The surface that the nanobody covers on the putative pre-16S rRNA nuclease of Bacteroides thetaiotaomicron combines strands, an adjoining loop and neighbouring helices, and it presents a mixture of aliphatic, polar and charged groups.

The target sequence is: MSRIVAIDYGRKRTGIAVSDTLQLIANGLTTVPTHELLNFIGGYVAKEPVERIIIGLPKQMNNEASENMKNIEPFVRSLKKRFPELPVEYVDERFTSVLAHRTMLEAGLKKKDRQNKALVDEISATIILQTYLESKRF

The starting nanobody sequence is: EVQLVESGGGLVQPGGSLTLSCAASGFTFSLYNMAWYRQAPGKKRELVAFINIIGLPTYMDSVKGRFTISRDNAKNSVYLQMNSLRAEDTAVYYCAAILFRTLDTSWGQGTLVTVSS

Here is the predicted structure of the unmutated complex.
Amino acid sequence: MSRIVAIDYGRKRTGIAVSDTLQLIANGLTTVPTHELLNFIGGYVAKEPVERIIIGLPKQMNNEASENMKNIEPFVRSLKKRFPELPVEYVDERFTSVLAHRTMLEAGLKKKDRQNKALVDEISATIILQTYLESKRF
Amino acid sequence: EVQLVESGGGLVQPGGSLTLSCAASGFTFSLYNMAWYRQAPGKKRELVAFINIIGLPTYMDSVKGRFTISRDNAKNSVYLQMNSLRAEDTAVYYCAAILFRTLDTSWGQGTLVTVSS
Repeated sequence: MSRIVAIDYGRKRTGIAVSDTLQLIANGLTTVPTHELLNFIGGYVAKEPVERIIIGLPKQMNNEASENMKNIEPFVRSLKKRFPELPVEYVDERFTSVLAHRTMLEAGLKKKDRQNKALVDEISATIILQTYLESKRF
Repeated sequence: EVQLVESGGGLVQPGGSLTLSCAASGFTFSLYNMAWYRQAPGKKRELVAFINIIGLPTYMDSVKGRFTISRDNAKNSVYLQMNSLRAEDTAVYYCAAILFRTLDTSWGQGTLVTVSS
């Protein structure tokens, strides 16, 4: 068993979470500029045992989801071309940013932390990954 | 500095119930994943239950359905409700705080749970 990497893809910034090697615990890793994402993932999978990449696929009523899909699909094609043996799976992550923000409020985080976009992105990626790990264990 | 103090361990009969508590201080509790681990004599320390910063729990198969982990961020506390206890649950139970971004883990001193007739 090895790590699962979760990606909360954003137009400018991308939040990343990783599991432990036993796939029990989801934890935030970092936020990177989205244009650096492929190189970051490439460096990470070269150094760490990664079994699977999961990527959130937001379903929205407006053009925001459509614009992200236009960018996500080329990224996933590039990732599969570079790492053909590494599975990439889409997961439903509707309302992840809203849930992340609510979670930060309920946890008592101060306003400056709640406005920290990198932290929000990492929490969103963590929610995606934890939900995936729970579904896999059933 | 991170401080974790477990309580609630003791002797209980098979099929009985016990509630473990862990009081945390010295850190921003809401930014830590919390977990219970246990170590039986001669065995490695093993994860029992994990609860992340958003309150979503994960359980090992051996305890699923019998144990419940919960957290109270207002009281800086995490709990483990243990039901339908078995002899193989006998161990020292440790509270762990796992920093969200780095996986740095801090441990409590442990509380002994003995399940015996």

Residues are numbered sequentially along each chain, not by an antibody scheme. All structures and effects described here come from computation, and none has been measured. Each design is compared with the baseline, the best sequence up to that point.

The interaction made by the Phe100Ala variant is predicted to lose strength against the starting baseline. In CDR3, Phe100 rests against target Gly28, Leu119, Glu122 and Ile123, while its backbone hydrogen-bonds to Asn27 and Gly28. The variant has no reliable pose, but a methyl group presumably cannot span strand and helix as the ring does.

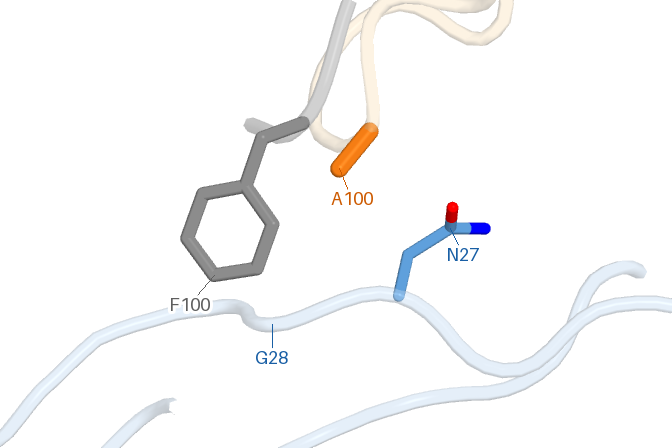
Phe100Ala near target Asn27 and Gly28, with the old binder laid onto the new pose, the old side chain gray, the new one orange and target residues blue. These views use one predicted model apiece and draw its polar contacts as dashes; only those that persist from model to model count as bonds in the text.

For predicted binding to the target, Thr58Asn is slightly harmful. Thr58, in CDR2, hydrogen-bonds to Gln130 and Glu134 of a target helix and lies against Arg137. Asparagine is also polar, but this design cannot be placed with confidence, so whether it keeps those bonds is unknown.

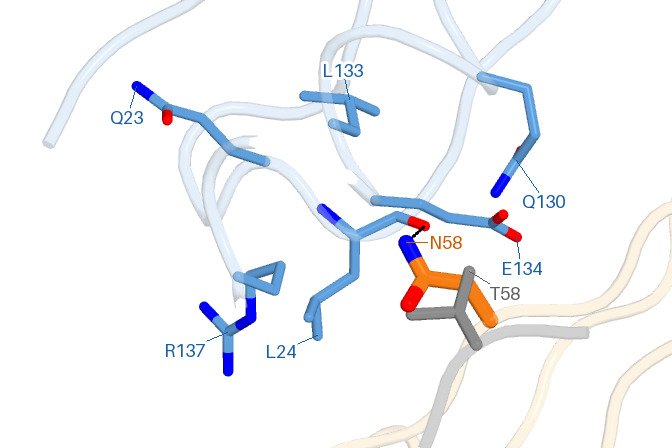
Thr58Asn beside target Gln130, Glu134 and Arg137.

With Asn33Ser in place, the target is expected to be engaged worse than by the baseline. Asn33, in CDR1, hydrogen-bonds to target Asn27. Serine may be too short to reach this partner, although the variant's pose is too uncertain to confirm it.

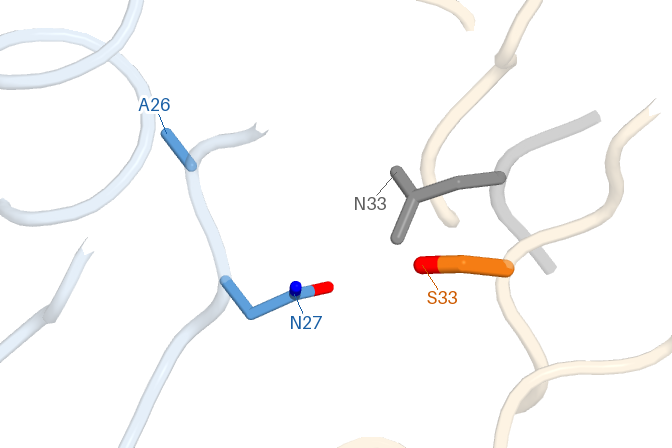
Asn33Ser with target Ala26 and Asn27.

The modelled interaction of the Asn33Met variant loses strength against the baseline. Methionine offers length but lacks the amide that bonds to target Asn27. No dependable pose emerges, yet the result suggests that reach alone is insufficient here.

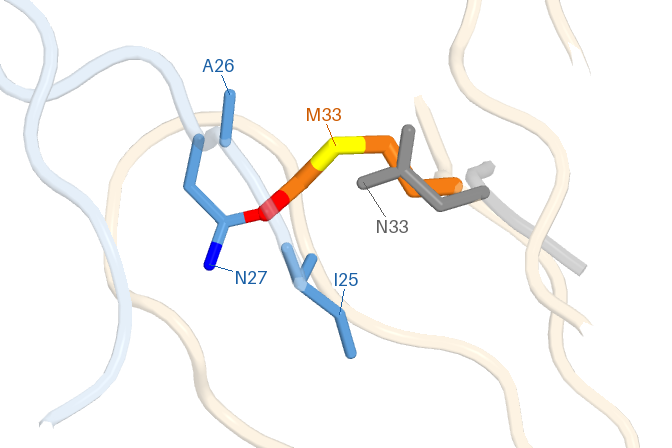
Asn33Met with target Ile25, Ala26 and Asn27.

Arg101Leu is computed to harm binding. Arg101, in CDR3, forms a salt bridge with target Glu122, which a neutral leucine cannot make. Loss of the charge pair is a plausible cause, though the new binding geometry is unresolved.

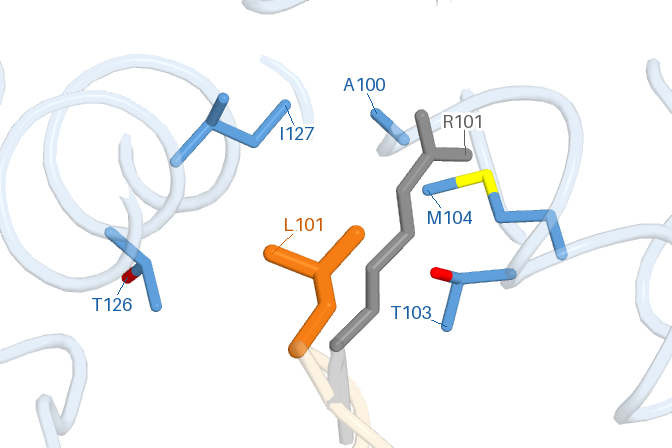
Arg101Leu, with the old binder laid onto the new pose, near target Thr103, Met104, Thr126 and Ile127.

With Asn52Lys, predicted engagement of the target is poorer than that of the baseline. Asn52, in CDR2, only grazes target Gln130, so lost contacts explain little. A long, charged lysine may be hard to accommodate, but there is no trustworthy pose to show this. The starting sequence remains the baseline.

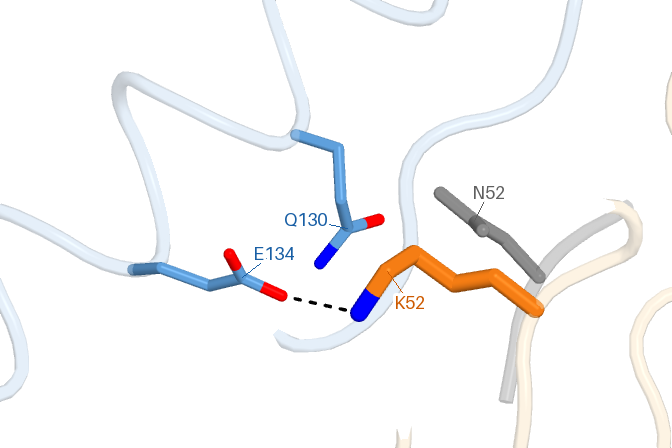
Asn52Lys beside target Gln130 and Glu134.

The interaction made by the Leu103Phe variant gains greatly in predicted strength. Leu103, in CDR3, touches only target Asn27, whereas phenylalanine also reaches Val18, Ser19, Asp20 and Ile25. The broad ring probably covers a patch of strand and loop that leucine leaves open. Nearby, binder Arg101 gains a backbone hydrogen bond to target Asn27, and binder Phe100 settles against that residue while losing its backbone bond to Gly28. Binder Ile54 also meets target Ile123. This design becomes the baseline.

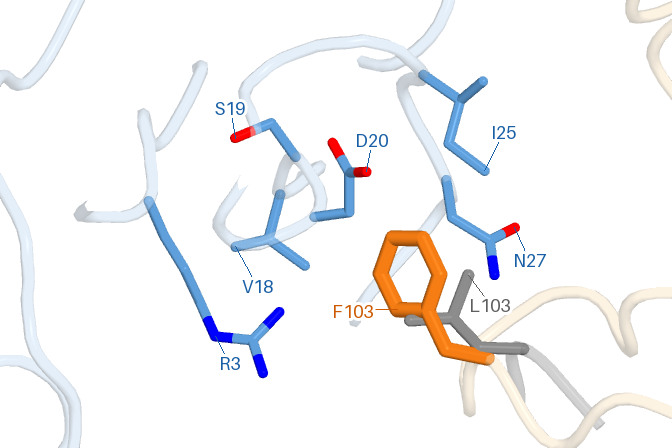
Leu103Phe among target Val18, Ser19, Asp20, Ile25 and Asn27.

For modelled binding, Phe100Met is detrimental. Methionine retains contact with target Leu119 and Glu122 but gives up Asn27, Gly28 and Ile123. New hydrogen bonds to target Gln130, from binder Asn52 and the backbones of Leu56 and Pro57, do not compensate. Together with the alanine result, this suggests that the site needs the breadth of a ring as well as hydrophobicity.

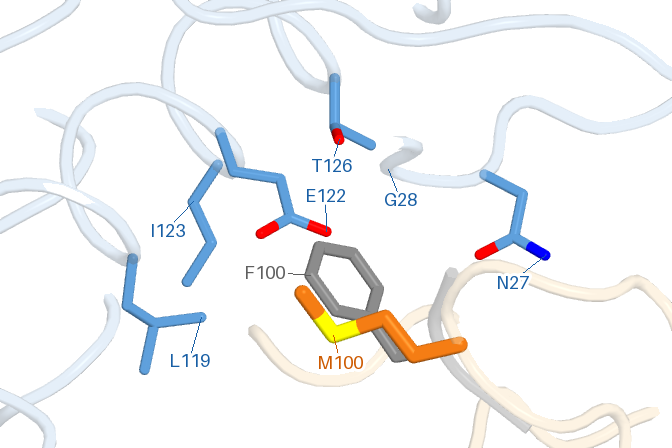
Phe100Met with target Asn27, Gly28, Leu119, Glu122 and Ile123.

With Thr58Arg in place, the target is predicted to be engaged about as well as by the baseline. Threonine's hydrogen bonds to target Gln130 and Glu134 give way to a salt bridge with Glu134, bonds to the backbones of Leu24 and Leu133, and packing against Leu133. Neighbouring binder residues gain contacts with target Gln130 and His101. However, framework Leu47 and Met60 leave target Leu24, and binder Ile54 leaves target Thr103. Gains and losses appear to cancel, and threonine is retained.

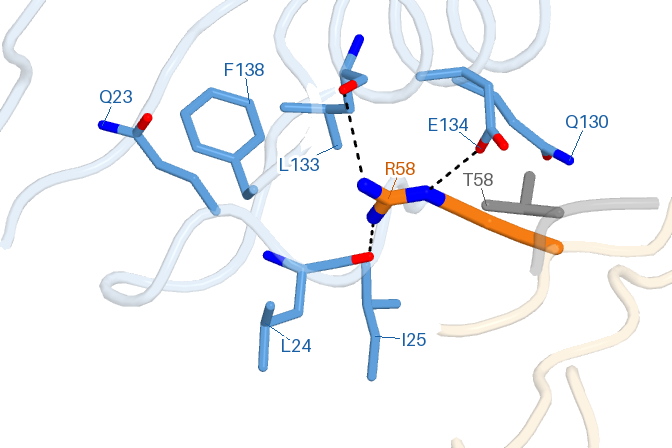
Thr58Arg with target Leu24, Gln130, Leu133 and Glu134.

The computed interaction of the Ile54Val variant gains strength over the baseline. In CDR2, isoleucine contacts the target's helical residues Thr103, Ile123 and Ile127; valine keeps Thr103 and Ile123 and exchanges Ile127 for Met104. The smaller branched side chain may sit more comfortably between these helices. Val54 joins Phe103 in the baseline.

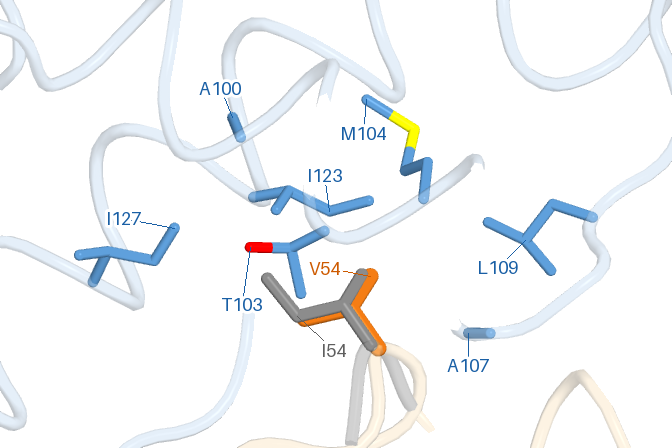
Ile54Val among target Thr103, Met104, Ile123 and Ile127.

Tyr59Asp is predicted to be harmful to binding. This CDR2 position bonds to target Arg137 through its backbone with either side chain, so the effect is probably indirect. Binder Val54 loses target Met104, Thr58 its bond to Gln130, and Met60 its contact with Leu24. These losses apparently outweigh a new salt bridge from binder Asp61 to target Arg137 and added packing against target Ile25 and His101. Tyrosine stays.

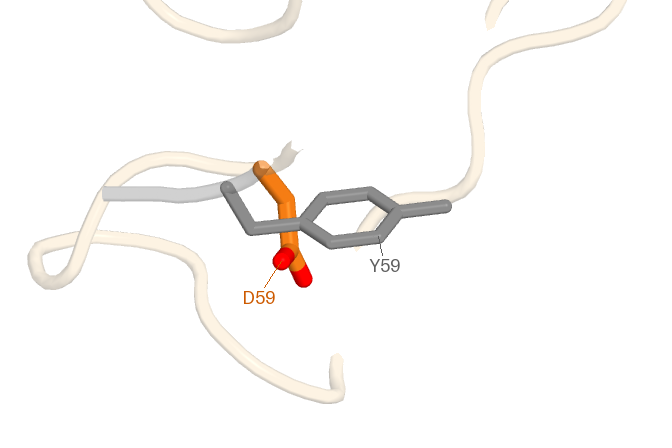
Tyr59Asp, with no target residue close enough to be drawn.

With Leu99Pro, the modelled nanobody engages the target slightly better than the baseline does. Both residues make a backbone hydrogen bond to target Asn27, so the contacts do not explain the difference. Proline might stiffen CDR3 in a suitable conformation. The substitution is carried forward.

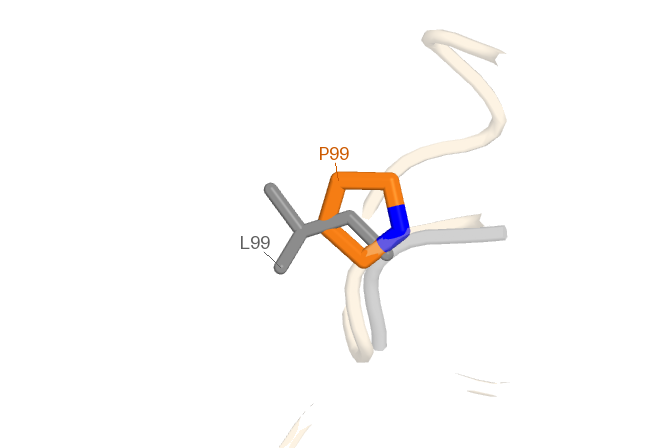
Leu99Pro, with no target residue near enough to appear.

The Leu56Ile variant roughly keeps the predicted strength of the baseline. Either isomer at this CDR2 position lies against target Thr103 and Ile127. Isoleucine adds target Leu99, but binder Val54 loses target Met104, in what seems an even exchange. The baseline keeps leucine.

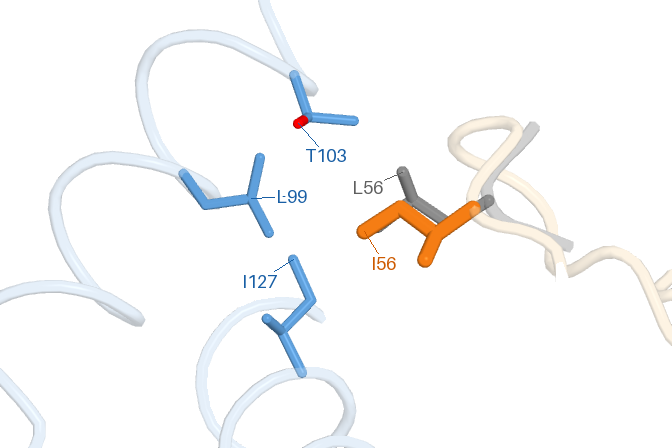
Leu56Ile with target Leu99, Thr103 and Ile127.

For computed binding, Asn33Gln is of little consequence. Glutamine preserves the hydrogen bond to target Asn27 and adds another to the backbone of Ala26. The binder gains contacts with target Ile25, Gln130 and Leu105, but its Val54 leaves Thr103, Met104 and Ile123. Set beside serine and methionine, glutamine suggests that an amide is what matters here. The substitution is not adopted.

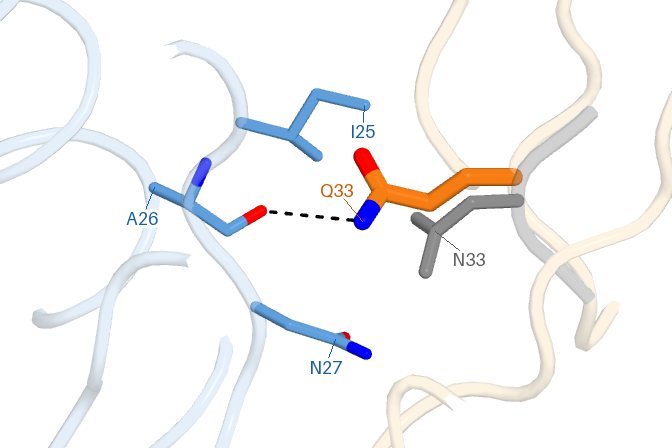
Asn33Gln with target Ile25, Ala26 and Asn27.

The best design overall is Ile54Val/Leu99Pro/Leu103Phe, which has a confidently modelled interface and is predicted to bind far better than the starting nanobody.

Its sequence is: EVQLVESGGGLVQPGGSLTLSCAASGFTFSLYNMAWYRQAPGKKRELVAFINIVGLPTYMDSVKGRFTISRDNAKNSVYLQMNSLRAEDTAVYYCAAIPFRTFDTSWGQGTLVTVSS

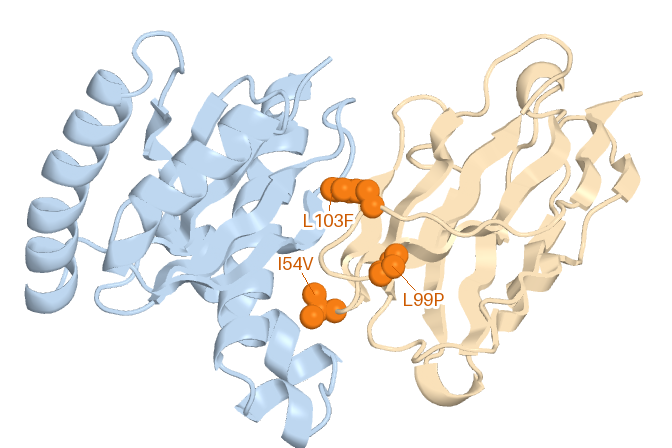
The whole final complex, with the target pale blue, the binder pale orange and the Ile54Val/Leu99Pro/Leu103Phe side chains as orange spheres.

The predictions favor a binder whose CDR3 hydrogen-bonds to target Asn27 through its backbone and places aromatic rings nearby: Phe103 over target Val18 to Asp20 and Ile25, and Phe100 between target Gly28 and the helix bearing Leu119 and Ile123. They also favor Arg101 opposite target Glu122, an amide at binder position 33 and, slightly, proline at 99. In CDR2, valine suits position 54 better than isoleucine, either leucine or isoleucine serves at 56, and threonine or arginine at 58 can engage target Glu134. Binder Leu47, Phe50 and Met60 cover target Leu24 and Ile25, although these positions are not varied. The changes to avoid, on the same computed evidence, are smaller or flexible replacements for the ring at 100, loss of the charge at 101 or the amide at 33, lysine at 52, aspartate at 59 and, more mildly, asparagine at 58.